Researcher: The target is an AgmX/PglI C-terminal domain-containing protein from a Gemmatimonadaceae bacterium.

Target sequence: MTPAILLALTLAATHPAPAAQRADSMRTDVEVRATVLRHTTDVQQCYQEEGLRRNPALAGQVELELTILPTGHVDRAAVPNSSLAGPGQKEVTGCIATRARNWRFARGPYAVETVVFPFVFSPEDASRGPTAVSADD

Starting minibinder sequence: GKRKRIEAFEIPFRDDDDTDIYVYVFVYRDDDDDDDDDVEYRFFIIITERKGQPPIIYIIRIKVPA

Computed backbone of the complex, before any changes:
């Protein structure tokens, strides 16, 4: 009168070798951009305080190279290329590299990444910027 | 000298179908001389992103008449 109930256990435990659980992925561009944005005031302060105070016409492009560890720490920061010229140029690039060493990216199962961020600096003196809040008129 | 900063706000803007443009504005008044009553600096941080390319960050100081 009582039907027998068979309990099927499916343990398809195919254990591939624990191969390459290593971090092979790269951070997304969104994640990296968000981190750089959080720290962009460091770059702006370097440009203003070390650059424009010495040389109000300082302008150009700086390529900031970062080596980012899976822990989110910056292992190395350098400026391999810069078109900044004249007074303040080395102070700005040195300041940026030094500050960027303290940046923190998201921790995760990522590979060690080396990325380059171009920063373009301009001391434009225009009465009209993009549609920003203007003085009273 | 004092440093002042107003929180930037993001204005998302797509110019082309594969280029995103982000604009951030914050006020910086860092004139160590006492002649900052008529002059205000603003920093525009413009980030352009194209698919498959690293972003480019523009840092532009603009003098704004009072």
């Amino acid at each position: 009168m009582t039907p027998a109930i068979l309990l099927a256990l499916t343990l398809a435990a195919t254990h591939p070798a624990p191969a390459a659980q290593r971090a092979d992925s790269m951070r997304t561009d969104v994640e990296v951009r968000a981190t750089v944005l959080r720290h962009t005031t460091d770059v702006q302060q370097c440009y203003q305080e070390e650059g424009l105070r010495r040389n109000p016409a300082l302008a150009g492009q700086v390529e900031l190279e970062l080596t980012i560890l899976p822990t989110g720490h910056v292992d190395r920061a350098a400026v391999p290329n810069s078109s900044l010229a004249g007074p303040g140029q080395k102070e700005v690039t040195g300041c940026i590299a030094t500050r960027a060493r303290n940046w923190r990216f998201a921790r995760g199962p990522y590979a060690v990444e080396t990325v380059v961020f171009p920063f373009v600096f301009s001391p434009e003196d225009a009465s009209r910027g993009p549609t920003a809040v203007s003085a009273d008129d | 000298g004092k440093r002042k900063r107003i929180e930037a706000f993001e204005i998302p803007f797509r110019d082309d179908d594969d280029t995103d443009i982000y604009v951030y504005v914050f006020v910086y008044r860092d004139d160590d001389d006492d002649d900052d009553d008529d002059v205000e600096y603003r920093f525009f941080i413009i980030i352009t992103e194209r698919k498959g390319q690293p972003p480019i960050i523009y840092i532009i100081r603009i003098k704004v008449p009072a």

Modeller: All structures and binding effects here are predictions from modelled interfaces, not measurements.

Researcher: The first step changes the binder with Asp15→Leu, Tyr28→Trp, Ile56→Val and Lys63→Arg. How does it fare?

Modeller: The calculation favors it, so it becomes the running best. The start has no reliable placement on the target to compare with. Now Trp28, on binder strand 3, lays its broad ring against the target's helical Gln44 and Gln45. On strand 5, Val56 meets target Pro118 and Arg63 grazes Asp125, while Leu15 makes no consistent contact. The ring may help settle the binder, but the four changes share the credit.

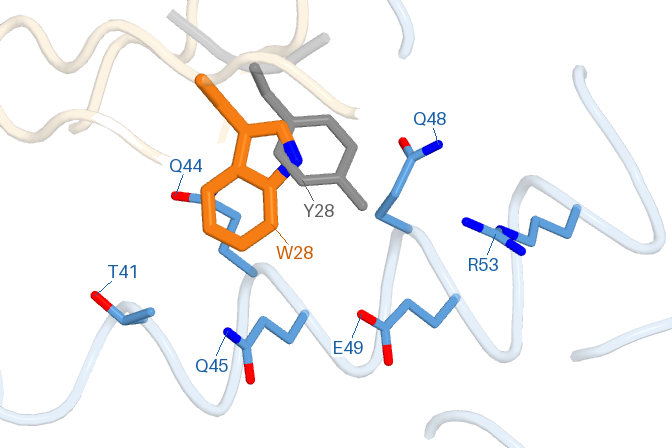
Tyr28→Trp near target Gln44 and Gln45, with the old side chain gray, the new one orange and target residues blue. In every panel, a dashed line is a polar contact in that particular model; some don't hold up in repeat predictions, and the text doesn't count them.

Researcher: What about Lys2→Phe and Ile6→Ser, both on strand 1?

Modeller: This pair is favored and carried forward. Position 2 has no persistent contact before or after, and Ser6 gives up a faint touch on target Thr41. Elsewhere, binder Glu10 gains a salt bridge to target Arg33, while Trp28 leaves target Gln44. The changed residues' own contacts don't explain the result.

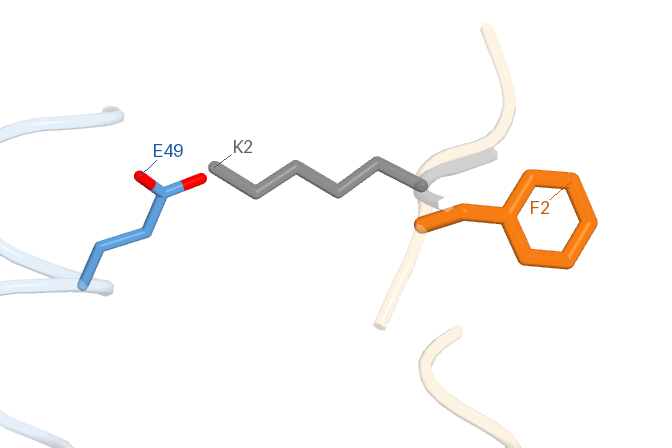
Lys2→Phe, shown with target Glu49.

Researcher: Next are Phe43→Asp, Glu49→Lys, Pro55→Ile and Val64→Met.

Modeller: They are strongly disfavored, and the running best stands. The binder can no longer be placed with confidence. In the running best, strand 4 sets Phe43 against target Gln44 and pairs Glu49 with target Arg33, while loop residue Pro55 rests on target Val32 and Phe117. Val64 only brushes target Ala126. Lysine could repel Arg33, and aspartate removes an aromatic surface, but no single cause is isolated.

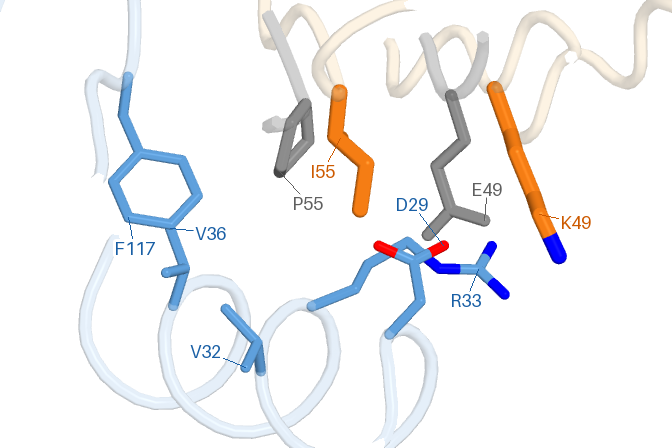
Pro55→Ile and Glu49→Lys, with target Val32, Arg33 and Phe117.

Researcher: How do Tyr22→Phe on strand 3 and Ile45→Val on strand 4 compare?

Modeller: They come out favored, giving a new running best. Position 22 stays against target Arg33 without its hydroxyl. Ile45 presses on target Thr40, whereas the shorter valine just reaches Thr40 and Gln44. Binder Phe26 now meets those two residues, and Phe2 gains target Gln48, although binder Ile59 loses Thr40 and Gln44 and the Glu10 bridge goes. The smaller side chain may let the aromatic rings settle against the helix.

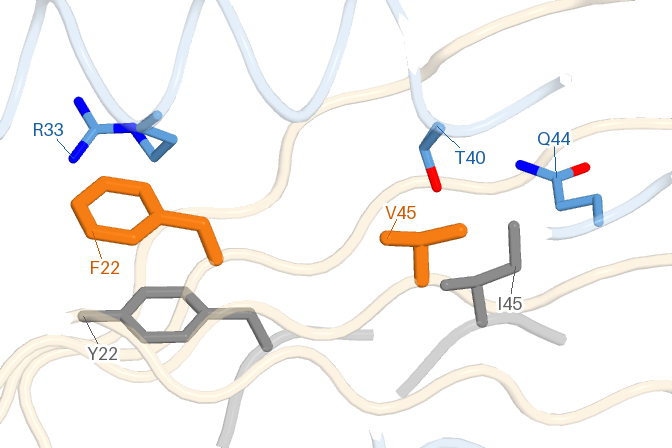
Ile45→Val and Tyr22→Phe, with target Arg33, Thr40 and Gln44.

Researcher: And Phe2→Met, Lys4→Glu and Ile47→Leu?

Modeller: The calculation disfavors them heavily, so none is kept. Phe2 lies across target Gln45, Gln48 and Glu49, with a backbone hydrogen bond to the last, and Lys4 leans on Thr41. Neither replacement holds on. On strand 4, Leu47 keeps target Arg33 but loses Leu37. Binder Phe26 also comes off the helix, and new contacts from Phe43 and Ile59 apparently can't compensate.

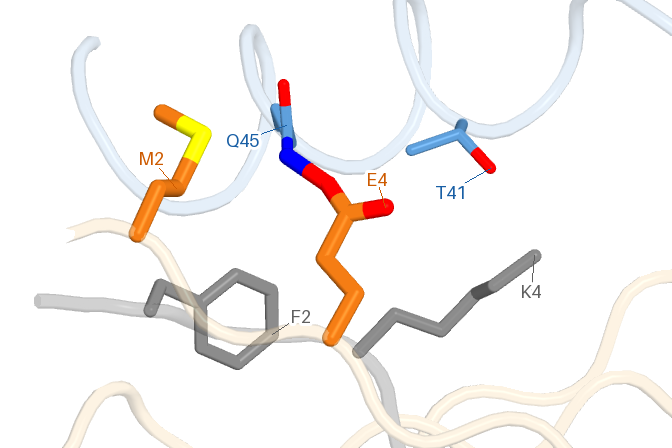
Phe2→Met and Lys4→Glu near target Thr41 and Gln45, with the old binder laid onto the new pose.

Researcher: What happens with Phe2→Leu and Phe22→Tyr?

Modeller: The calculation is essentially indifferent, and the running best stays. Leu2 retains only target Gln48 from the patch that phenylalanine covers, while Tyr22 sits against target Arg33 much as Phe22 does. This suggests that position 2 can manage with fewer contacts, and that the hydroxyl at 22 matters little.

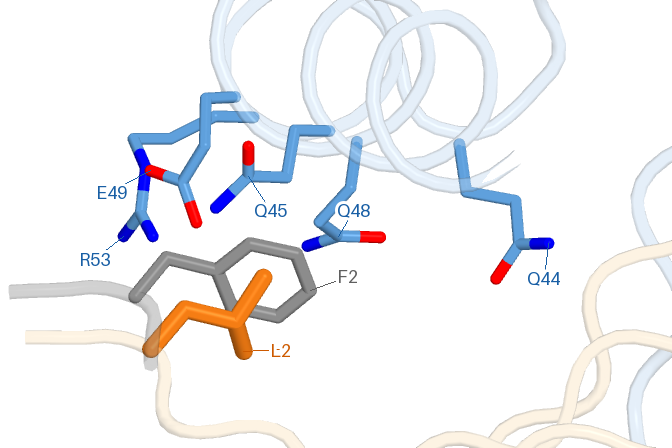
Phe2→Leu, with target Gln45, Gln48 and Glu49.

Researcher: Then come Phe2→Lys, Phe26→Tyr, Phe43→Leu and Pro55→Ala.

Modeller: That set is sharply disfavored and dropped. No dependable pose remains. It alters Phe2 over target Gln45, Gln48 and Glu49, Phe26 over Thr40, Thr41 and Gln44, Phe43 beside Gln44, and Pro55 on Val32 and Phe117. Disturbing so much close packing at once may be the trouble. Positions 43 and 55 also change in the third step, but never separately.

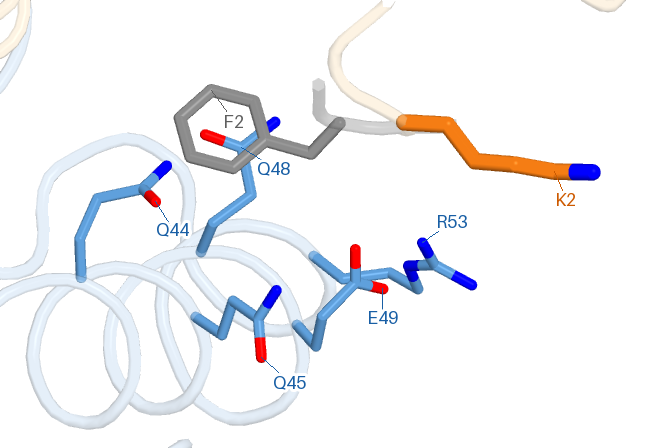
Phe2→Lys, with target Gln45, Gln48 and Glu49.

Researcher: How about Asp36→Gly in a loop, with Tyr58→Arg and Ile60→Thr on strand 5?

Modeller: This step is favored and becomes the running best. Arg58 keeps the tyrosine's contact with target Val120 but lets go of Leu11. Thr60 trades target Leu7 for light contact with Ser122 and Glu124, a polar stretch that plausibly suits its hydroxyl. Position 36 stays out of the interface. Binder Asp30 also gains a hydrogen bond to target Gln48 as Tyr41 leaves it. Contact with the target's N-terminal leucines seems dispensable.

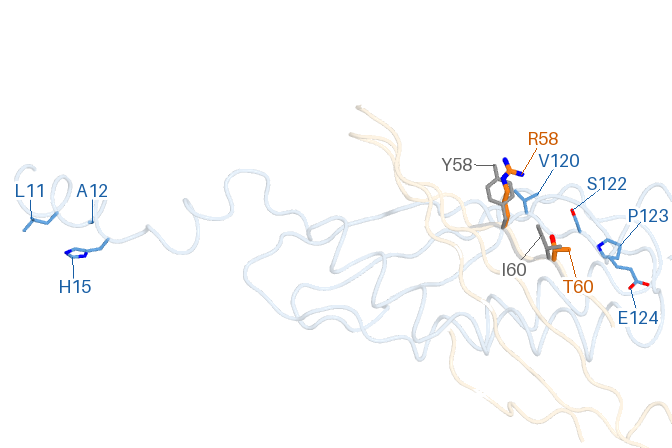
Tyr58→Arg and Ile60→Thr, with target Leu11, Val120, Ser122 and Glu124.

Researcher: What do Glu49→Ala, Arg58→Tyr and Arg61→Ser do?

Modeller: They are disfavored by a wide margin and discarded. The binder's position becomes uncertain. Alanine can't form Glu49's bridge to target Arg33, and Tyr58 reverses a change beside target Val120. Arg61, on strand 5, hydrogen-bonds to target Gln48 and lies against Leu52 while its backbone pairs with Ser122 and Glu124. Serine is probably too short to link helix and strand that way, though the other changes may contribute.

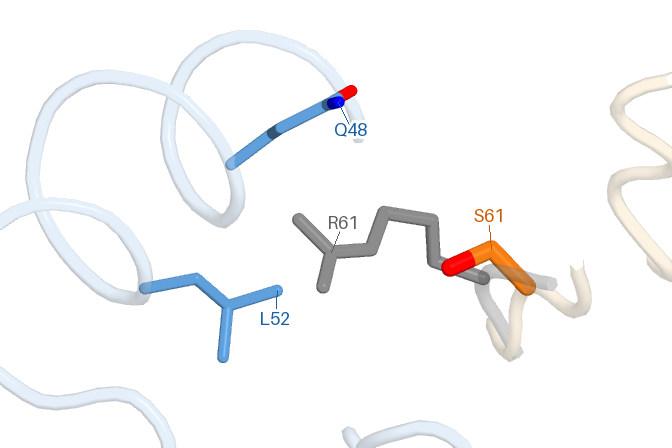
Arg61→Ser, with target Gln48 and Leu52.

Researcher: Now take Lys4→Phe, Glu7→Arg, Phe26→Asp and Asp33→Glu.

Modeller: The calculation favors these, and all four join the running best. Phe4 sits firmly on target Thr41, which lysine by now only skims. Arg7 reaches target Leu37, lying against it and hydrogen-bonding to its backbone, where glutamate makes no lasting contact. Asp26 gives up target Thr40 and Thr41 but adds a hydrogen bond to Gln44. Loop residue Glu33 loses the aspartate's salt bridge to target Arg53. Binder Ile59 also regains target Gln44, and Phe2's backbone bonds to Gln45. Strand 1's better grip and the new hydrogen bonds plausibly outweigh the losses.

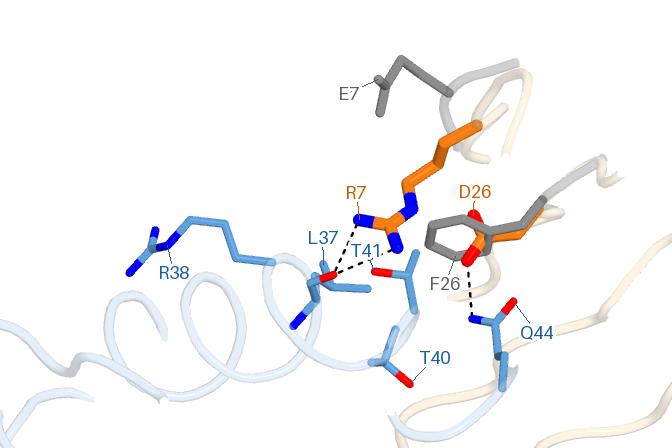
Phe26→Asp and Glu7→Arg, with target Leu37, Thr40, Thr41 and Gln44.

Researcher: Where do Asp38→Ile, Arg50→Val and Ile62→Val leave things?

Modeller: They are neither favored nor disfavored, so the running best is retained. Loop position 38 and strand 4 position 50 don't engage the target in either form. On strand 5, Val62 grazes target Glu124 just as isoleucine does.

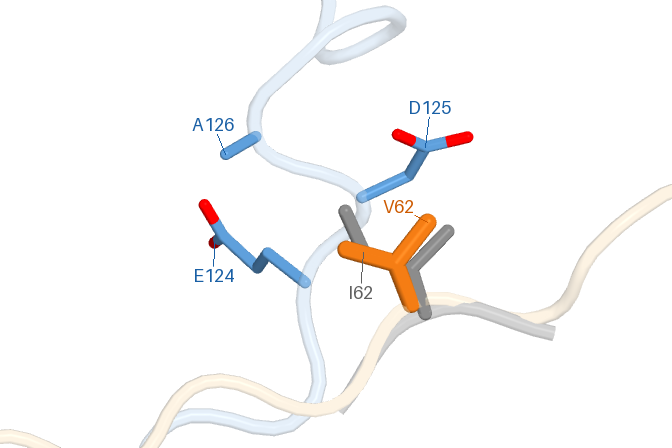
Ile62→Val, with target Glu124, Asp125 and Ala126.

Researcher: And Ile62→Val combined with Ala8→Thr and Val27→Ile?

Modeller: The result is about level, and nothing is adopted. Positions 8 and 27, on strands 1 and 3, stay clear of the target, and Val62 still brushes its Glu124. A close approach between two negative charges, binder Asp32 and target Glu49, disappears without evident benefit.

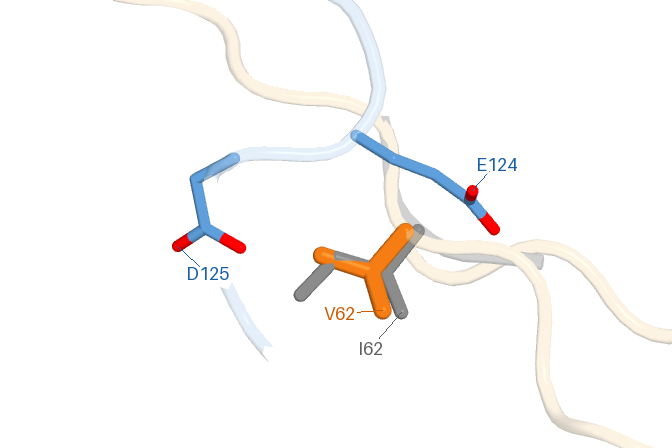
Ile62→Val, with target Glu124 and Asp125.

Researcher: What of Asp32→Asn, Glu49→Gln, Pro54→Ala and Arg63→Met?

Modeller: The calculation shows no real preference, and the running best holds. Neutralizing binder positions 32 and 49 removes salt bridges to target Arg53 and Arg33, but also likely repulsion from target Glu49 and Asp29. Gln49 now rests against Asp29. Loop position 54 shifts from target Val115 to Phe117, which binder Ile57 loses, and Met63 sits closer against target Glu124. Binder Arg7 and Gly52 gain hydrogen bonds to target Thr40 and Asp29. Gains and losses may cancel, and neither bridge looks indispensable.

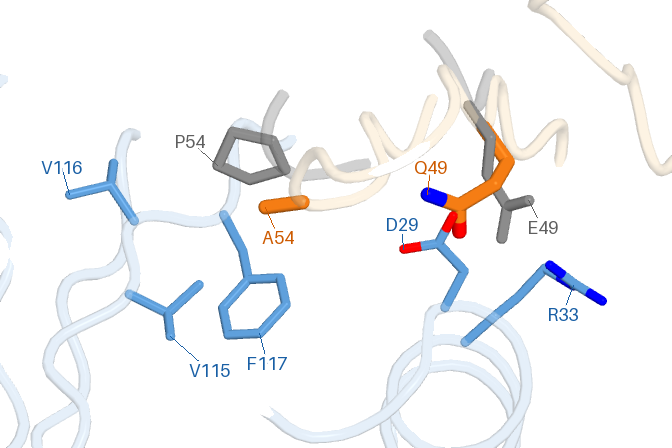
Glu49→Gln and Pro54→Ala, with target Asp29, Arg33, Val115 and Phe117.

Researcher: How does Phe13→Ile on strand 2 do alongside Asp38→Ile?

Modeller: The pair is markedly disfavored and left behind. Neither position contacts the target consistently, before or after. Yet binder Asp26 loses its packing with target Gln44, Trp28 its hydrogen bond there, and Phe2 its backbone bond to Gln45, although Arg7 gains a bond to Thr40. Since Ile38 is tolerated earlier, suspicion falls on position 13, where the ring may support the binder's own fold.

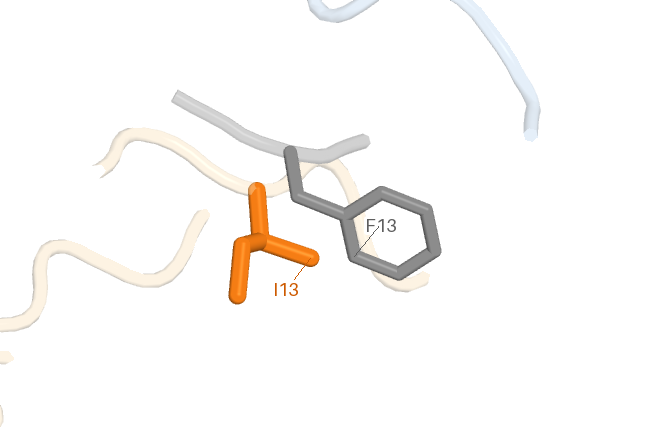
Phe13→Ile, with no target residue close enough to be drawn.

Researcher: Consider Phe2→Asn, Trp28→Tyr and Asp32→Glu.

Modeller: These are strongly disfavored, leaving the running best in place. Asn2 loses the patch on target Gln45, Gln48 and Glu49. Trp28 covers target Thr41, Gln44 and Gln45 and hydrogen-bonds to Gln44, whereas tyrosine moves along to Gln48 and bonds to Glu49. Glu32 scarcely reaches target Arg53, the aspartate's salt-bridge partner. Losing two neighboring aromatic footholds is a plausible cause.

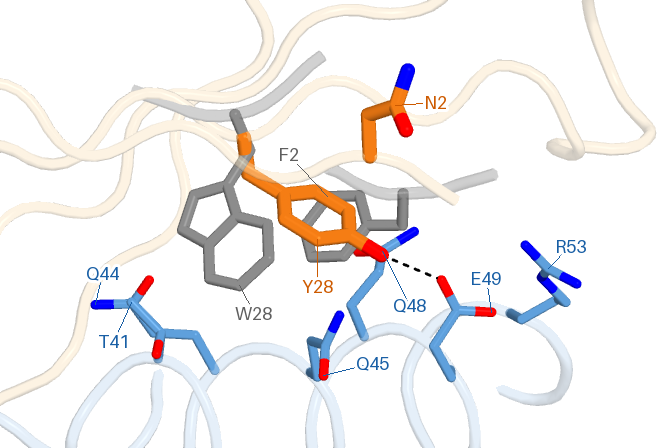
Trp28→Tyr and Phe2→Asn, with target Thr41, Gln44, Gln45, Gln48 and Glu49.

Researcher: What follows from Ile11→Glu in a loop and Phe44→Tyr on strand 4?

Modeller: The calculation disfavors them severely, and they aren't kept. The model no longer settles on a binding mode, although neither original residue has a regular target partner. Contacts offer no explanation; perhaps the added polarity disturbs the binder's internal packing.

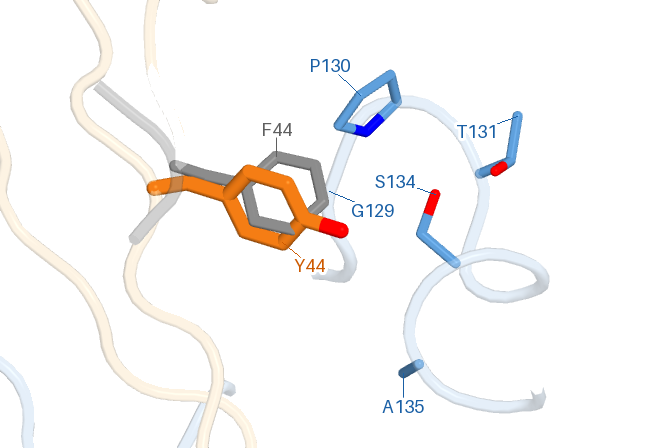
Phe44→Tyr, with target Gly129, Pro130 and Thr131.

Researcher: And Tyr24→Phe with Asp26→Met, both on strand 3?

Modeller: They are heavily disfavored, so the running best remains. No trustworthy placement emerges. Tyr24 lies against target Leu37, and phenylalanine keeps the ring but drops the hydroxyl. Methionine can't reproduce Asp26's hydrogen bond to target Gln44. Earlier favored designs carry Phe26, however, so that bond is not a universal requirement, and either change could be responsible.

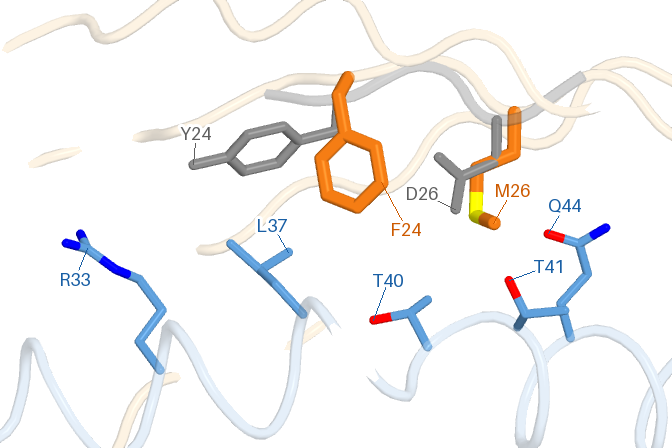
Asp26→Met and Tyr24→Phe, with target Leu37, Thr40, Thr41 and Gln44.

Researcher: Which design is best overall?

Modeller: The one from step ten, which accumulates the changes of steps one, two, four, eight and ten. The calculation favors it far above the start, and its predicted interface is confident.

Final sequence: GFRFRSRAFEIPFRLDDDTDIFVYVDVWRDDDEDDGDDVEYRFFVIITERKGQPPVIRITRIRVPA

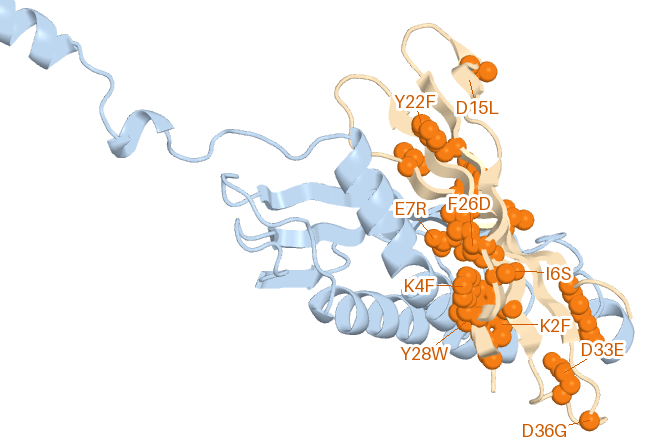
The whole final complex, with the target pale blue, the binder pale orange and side chains that differ from the start as orange spheres.

Researcher: So what does this target want from a binder?

Modeller: The predictions favor a binder that pairs with the target's strand while covering the adjacent helical surface. Binder Ile57, Ile59 and Arg61 make backbone hydrogen bonds along target Pro118 to Glu124. The isoleucines supply hydrophobic bulk against target Val36, Val43, Phe117, Phe119 and Phe121, and the long Arg61 reaches Gln48 and Leu52. Binder Pro55 covers target Val32 and Phe117.

Around target Thr41, Gln44 and Gln45, the favored design uses aromatic rings at binder positions 2, 4, 28 and 43, with leucine tolerated at 2, and a hydrogen-bonding Asp26. Binder Arg7, Phe22, Tyr24 and Ile47 cover target Arg33 and Leu37. Acidic residues at binder positions 30, 32 and 49 meet target Arg53 and Arg33, though neutral amides are tolerated at 32 and 49.

The predictions argue against stripping the aromatic cover, shortening Arg61, replacing Pro55 or putting a positive charge opposite target Arg33. They also urge caution at binder Ile11, Phe13 and Phe44, despite their lack of steady contacts. These changes all come in groups, so the preferences at individual positions remain inferences.